Recognition of MORN repeat containing 3 by a helical minibinder

A site built mostly from beta strands poses a problem of both shape and chemistry. On MORN repeat containing 3 from Pleuronectoidei, aliphatic and aromatic side chains lie among threonines, lysines and other polar residues. A binder has to cover the nonpolar groups while leaving each nearby polar group with either a partner or access to water.

Target sequence: MPLTRNNFLRRPSKVKERRSQRHGVRNAIYSVNGDKYKGEWKDDKRHGMGQQVWKSGATYIGDWKCGKPDGYGTYTKGEQLYIGEWKDGKKHGHGKCAYNELAFYHGEWKEGHRNGWGEMHYENGDVYVGDWLMDKRNGEGIIRYVGGDWYEGEWKSDVKHGEGKLYFAEKDQLYYGTWFNGEARRGTLSDYDKDEDGSSTFYFCENVPLPLSKKVFSCSES

The starting minibinder has 63 residues, arranged as two helices joined by a loop.

Starting sequence: MRSRDEEFDEEMLEIAEEVLELVEEVWGDDTPARRRLERFIRQLRRHQEERREERRRDEARRR

Each trial makes one substitution in the incumbent, the best design so far. Structures and outcomes alike are computed rather than measured, with each change in binding read from how a structure prediction model rates the variant's interface.

Trial 1. R to N at position 51, in the second helix, is predicted to make little difference. The arginine hydrogen-bonds to the backbone of target N27 but also brings its positive charge near target K38. Asparagine holds no lasting contact, and binder M12 comes away from target K36. Losing a bond and relieving a repulsion may roughly cancel. The starting design remains the incumbent.

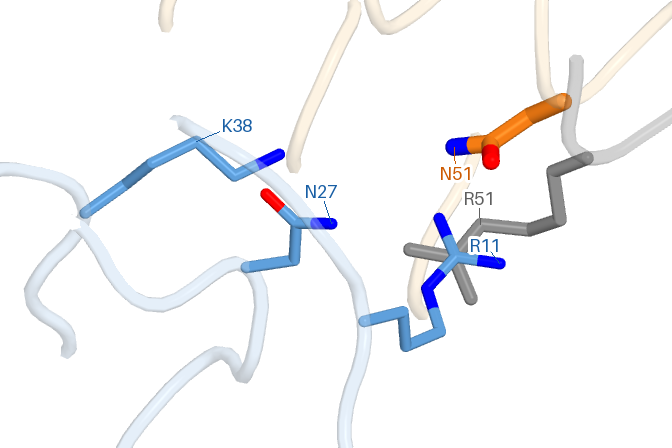
R to N at binder position 51, with the old side chain in gray, the new one in orange, and target R11, N27 and K38 in blue. Throughout, dashed lines are the polar contacts of just the one model drawn; the description keeps to bonds found in a majority of the models.

Trial 2. E to V at position 50, in the second helix, is predicted to diminish binding sharply. The glutamate only grazes target N27, and valine finds no regular partner, yet the binder moves. These contacts do not explain so large a loss. Valine's poor fit to helical backbones is one possible cause. E50 stays.

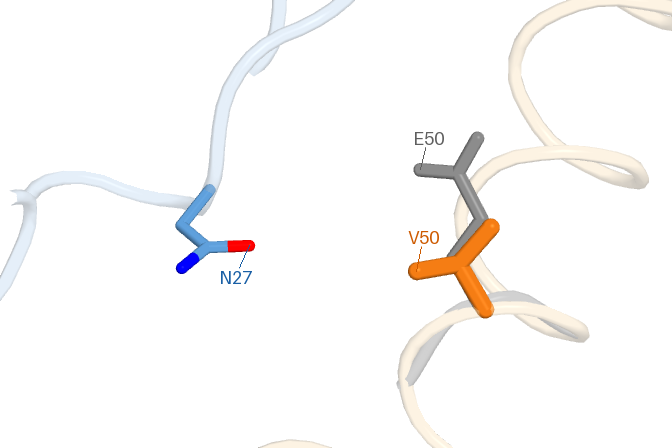
E to V at binder position 50, beside target N27.

Trial 3. A to V at position 16, in the first helix, scores far below the incumbent. Alanine makes only glancing contact with target Q51 and I61, and with valine the binder cannot be placed reliably at all. A light contact need not mean spare room: a small side chain here may be what lets the helix approach the strands. Alanine is retained.

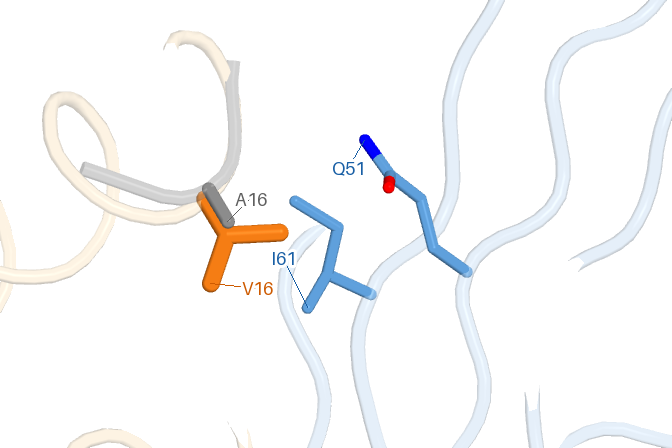
A to V at binder position 16, with target Q51 and I61.

Trial 4. H to D at position 47, in the second helix, is predicted to boost binding. Histidine lies against target N27 and K38 and hydrogen-bonds to both, whereas aspartate forms a salt bridge with K38. A full negative charge plausibly suits this lysine better than a mostly neutral ring. The binder also resettles, bringing its F8, I15 and V19 against target K38, V53 and T76, respectively. Binder V26 leaves target I83 and K96, and binder F40 leaves target V25. The D47 variant becomes the incumbent.

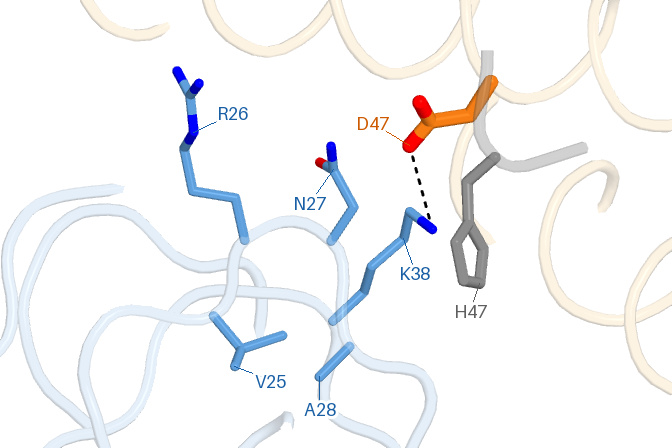
H to D at binder position 47, with target V25, R26, N27, A28 and K38.

Trial 5. For A to V at position 33, early in the second helix, the predicted effect is negative. Alanine rests against target Y72 and I83, while valine keeps only Y72. The binder shifts, and despite some new contacts, its I15 and V19 lose target V53 and T76. The extra bulk seems to disturb the seating of both helices, and A33 is kept.

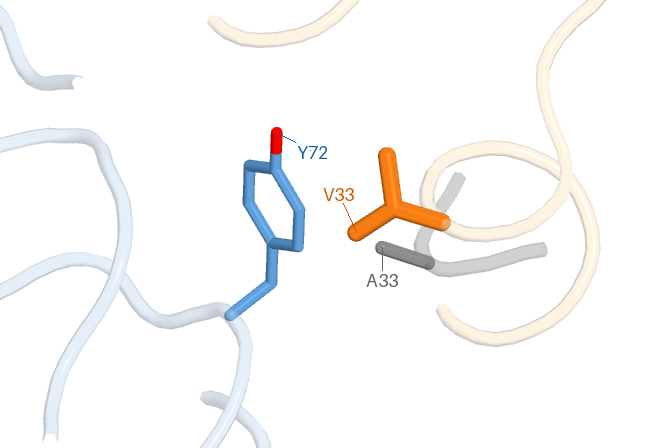
A to V at binder position 33, near target Y72, with the old binder laid onto the new pose.

Trial 6. M to Q at position 12, in the first helix, is predicted to be very harmful. Methionine spans target K36, Y37, K38, Q51 and V53. Glutamine preserves a backbone hydrogen bond to Q51 and adds another bond to that residue, but its packing shrinks to Q51 and V53. The binder moves, breaking the salt bridge from its E11 to target K36. An added hydrogen bond apparently cannot replace the broad coverage of a flexible nonpolar chain. M12 stays.

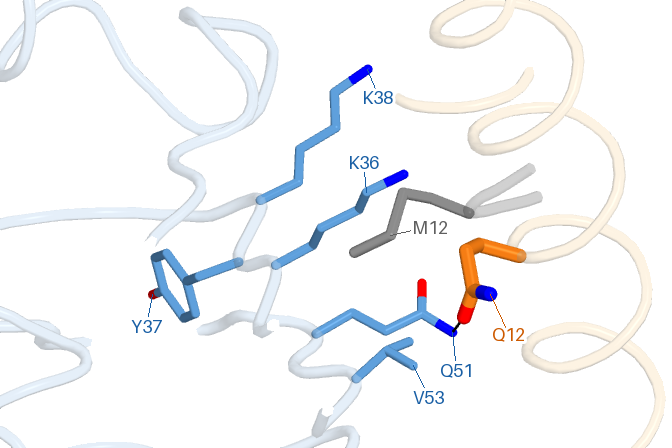
M to Q at binder position 12, with target K36, Y37, K38, Q51 and V53.

Trial 7. V to M at position 23, in the first helix, scores below the incumbent. Valine touches target L81, whereas the longer methionine reaches target Y72 instead. In the altered pose, binder F8 loses target Y30 and K38, and binder E11 loses its salt bridge. The new contact appears to come at the expense of the helix's other end, so valine remains.

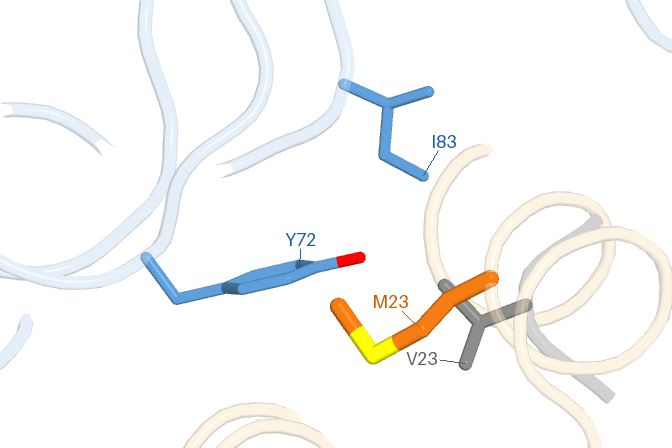
V to M at binder position 23, with target Y72 and I83 and the old binder overlaid on the new pose.

Trial 8. L to F at position 37, in the second helix, is predicted to diminish binding. Both side chains meet target I61, so the ring gains no new partner. The binder shifts, and its R36 separates from target M49. A rigid aromatic group may fit this space less well than leucine, which is retained.

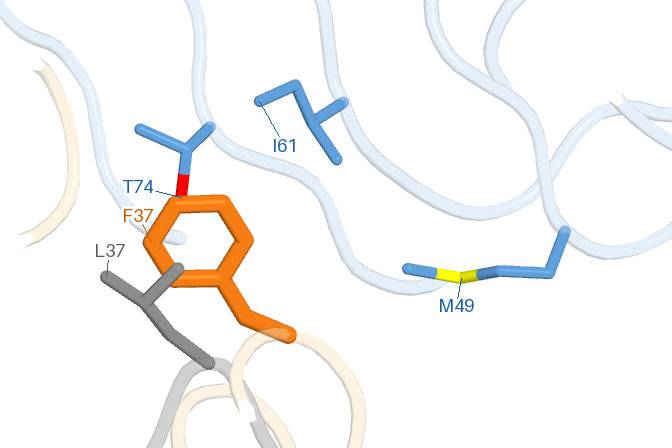
L to F at binder position 37, with target M49, I61 and T74.

Trial 9. F to L at position 40, in the second helix, has a strongly negative predicted effect. Phenylalanine covers target M49, G50, Q51 and I61, and the leucine variant yields no dependable pose. Because glycine lacks a side chain, G50 probably leaves a hollow that a broad ring can fill and leucine cannot. The incumbent keeps F40.

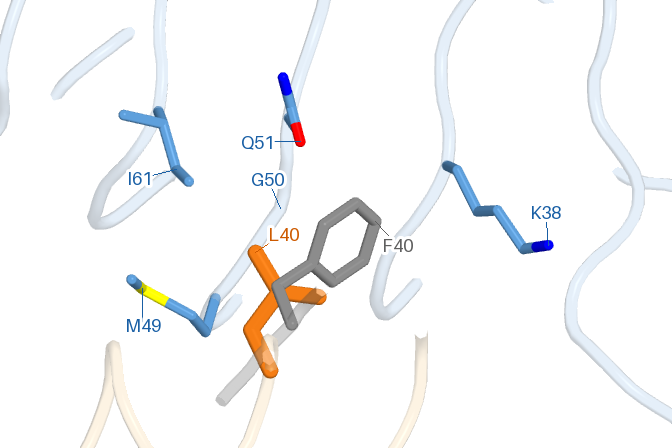
F to L at binder position 40, with target K38, M49, G50, Q51 and I61.

Trial 10. E to N at position 11, in the first helix, is predicted to be harmful. Glutamate lies along target K36 and pairs with its charge, while the shorter, neutral asparagine makes no persistent contact. As the binder moves, its F8 trades target Y30 and K38 for V53, which binder M12 loses. The salt bridge may help hold this helix in register, and E11 stays.

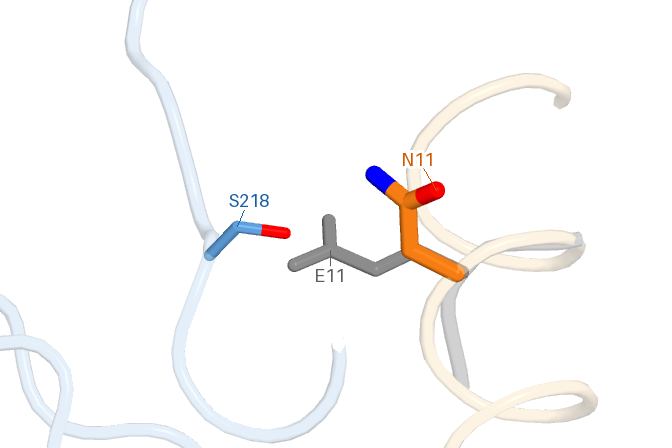
E to N at binder position 11, with target S218 and the old binder superimposed on the new pose.

Trial 11. With A to M at position 16, in the first helix, the design scores below the incumbent. Methionine presses against target Q51 and I61, which alanine only brushes. However, the binder is displaced, its F8 leaves target Y30 and K38, and its E11 salt bridge opens. Together with the valine result, this suggests that the position needs a small residue, although a flexible chain is less disruptive than a branched one. A16 remains.

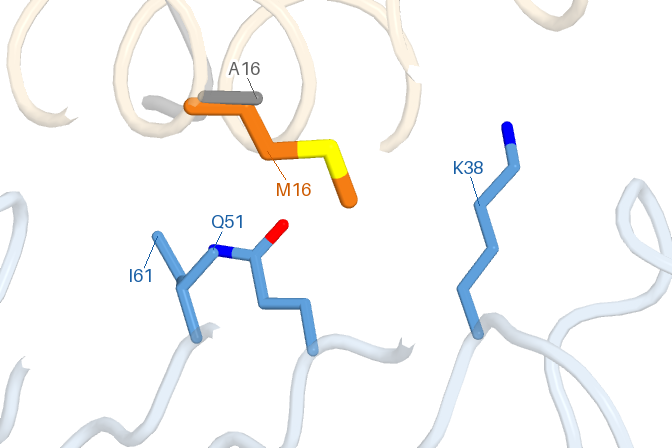
A to M at binder position 16, with target K38, Q51 and I61 and the old binder laid onto the new pose.

Trial 12. I to L at position 15, in the first helix, is predicted to diminish binding. Isoleucine sits against target V53, while leucine meets target T59 and V216 in a shifted pose. Binder F8 and E11 again lose contacts. The two side chains are isomers, so shape is a likelier cause than hydrophobicity. Isoleucine is kept.

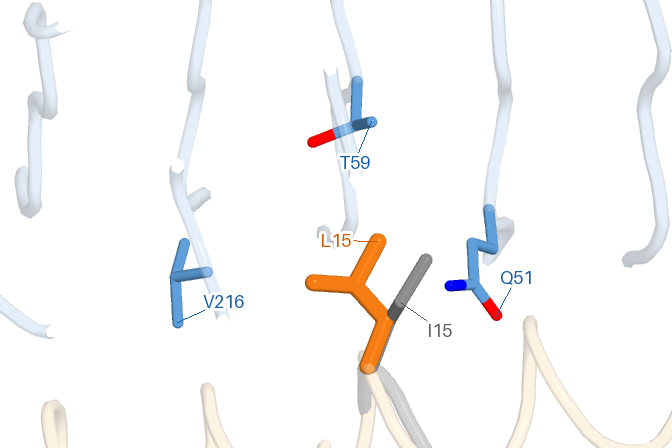
I to L at binder position 15, with target Q51, T59 and V216 and the old binder overlaid on the new pose.

Trial 13. R to Q at position 36, in the second helix, scores above the incumbent. Arginine lies against target M49 and Y72 and forms a salt bridge with target D63. Glutamine keeps that packing, adds target G62, and hydrogen-bonds to both D63 and the backbone of Y72. A compact amide, able to donate and accept hydrogen bonds, may match these strands more closely. A distant salt bridge also appears between binder D5 and target R19. Q36 joins D47 in the new incumbent.

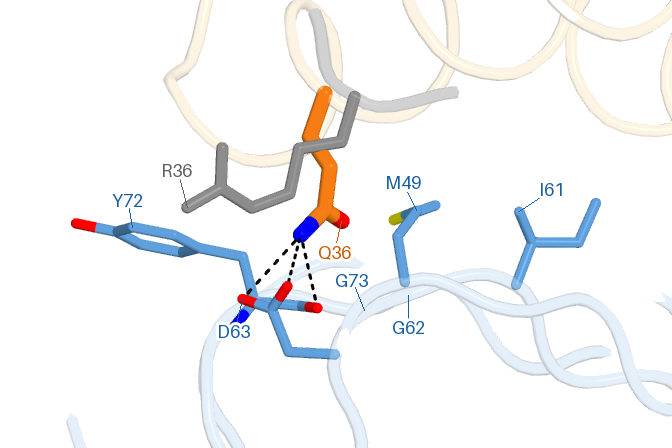
R to Q at binder position 36, with target M49, I61, G62, D63, Y72 and G73.

Trial 14. F to W at position 40, in the second helix, is predicted to be harmless but no improvement. Tryptophan covers the same patch as phenylalanine, also reaches target K38, and hydrogen-bonds to target Q51. Binder I15 gains target T59, while the salt bridge from binder D5 disappears. Set beside the leucine result, this suggests that a broad aromatic face is what matters. F40 stays.

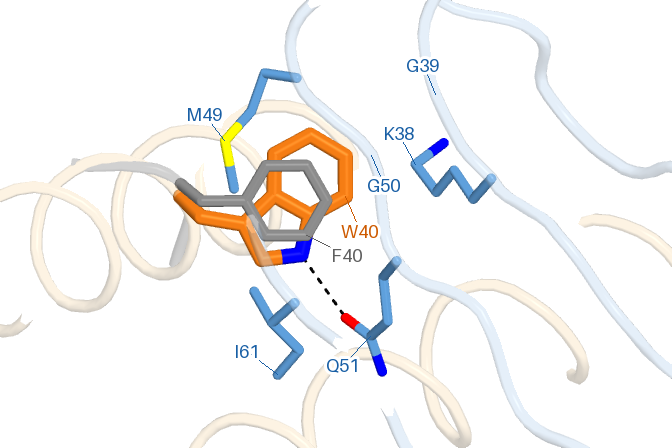
F to W at binder position 40, with target K38, G39, M49, G50, Q51 and I61.

Trial 15. L to R at position 22, in the first helix, scores about level with the incumbent. Leucine touches target L81, whereas arginine lies against target T76 and hydrogen-bonds to the backbone of target G78 and E79. Binder D5 loses its salt bridge. The new polar contacts seem to repay what is lost and no more, so L22 is retained.

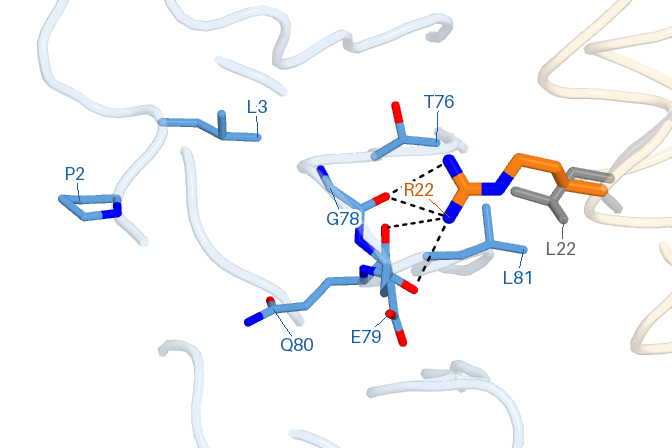
L to R at binder position 22, with target residues including T76, G78, E79 and L81.

Trial 16. V to L at position 26, at the end of the first helix, leaves predicted binding essentially unchanged. Valine contacts target L81, while leucine merely skims target A98, and binder D5 again parts from target R19. Neither lost contact appears to be essential. The incumbent stands.

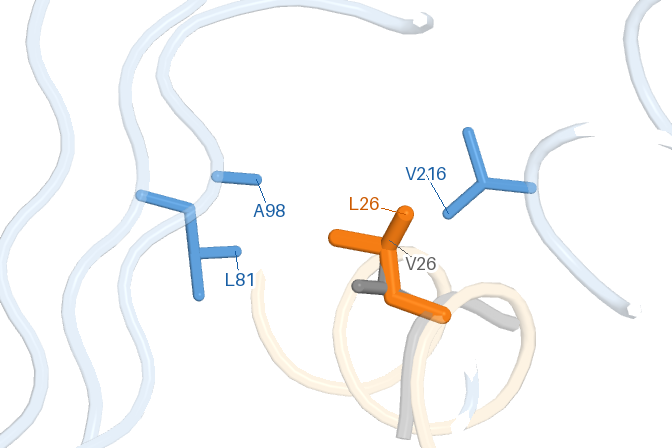
V to L at binder position 26, with target L81, A98 and V216 and the old binder superimposed on the new pose.

Trial 17. For E to R at position 18, in the first helix, the predicted effect is neutral. Neither residue engages the target consistently, although binder I15 picks up target T59. The charge reversal is probably tolerated because the side chain is largely in water. E18 is kept.

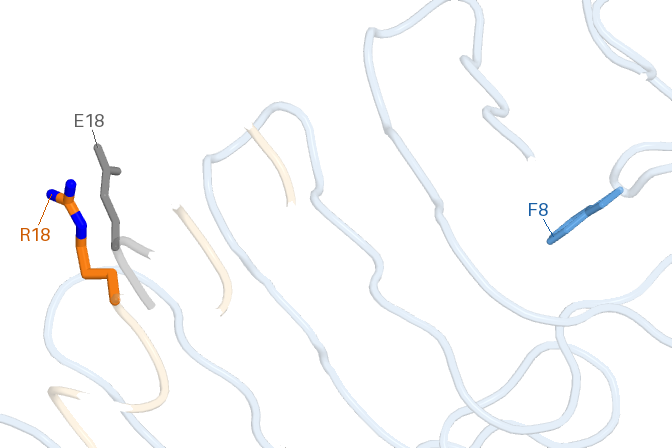
E to R at binder position 18, with the target's F8.

Trial 18. A to M at position 33, in the second helix, is predicted to be harmful. Methionine touches target Y72 and I83, just as alanine does, but the binder shifts, its Q36 loses target G62, and its D5 salt bridge breaks. Both a branched and a flexible replacement fall short here, which points to limited space. Alanine stays.

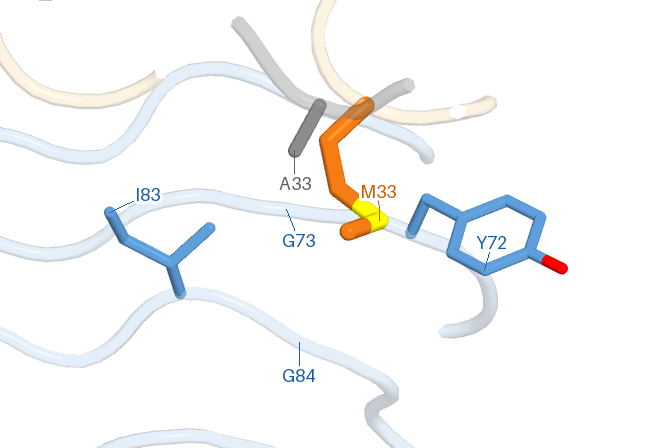
A to M at binder position 33, with target Y72, G73, I83 and G84.

The best design carries H to D at position 47 and R to Q at position 36. It scores far above the starting design, and its interface is predicted with confidence.

Final sequence: MRSRDEEFDEEMLEIAEEVLELVEEVWGDDTPARRQLERFIRQLRRDQEERREERRRDEARRR

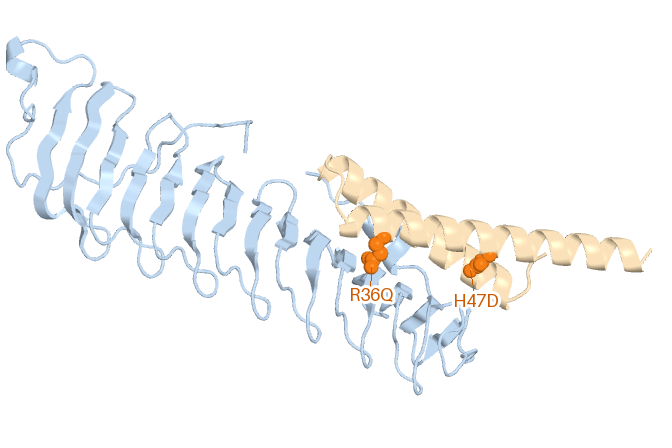
The whole final complex, with the target in pale blue, the binder in pale orange, and the substituted side chains Q36 and D47 as orange spheres.

The predictions favor a binder with a closely fitted nonpolar center. Position 12 calls for a long nonpolar side chain, here methionine, across target Y37, Q51 and V53. Position 40 calls for an aromatic ring over target M49, G50, Q51 and I61, with phenylalanine and tryptophan serving about equally. Around them, binder I15, V23 and L37 are preferred to the alternatives tried, and positions 16 and 33 do best as alanine. Binder F8, V19 and W27 also pack against the target in the model, but no trial tests them.

At the polar margins, the predictions favor acidic residues at binder positions 11 and 47, facing target K36 and K38, and an amide at position 36 that reaches target D63 and the backbone of Y72. Binder positions 18, 22, 26 and 51 tolerate the substitutions tried. The changes to avoid are added bulk at 16, 23, 33 or 37, a polar amide at 12, loss of the acid at 11, leucine at 15 or 40, and valine at 50. On this surface, a new local contact is seldom expected to help if it pulls the helices away from their other partners.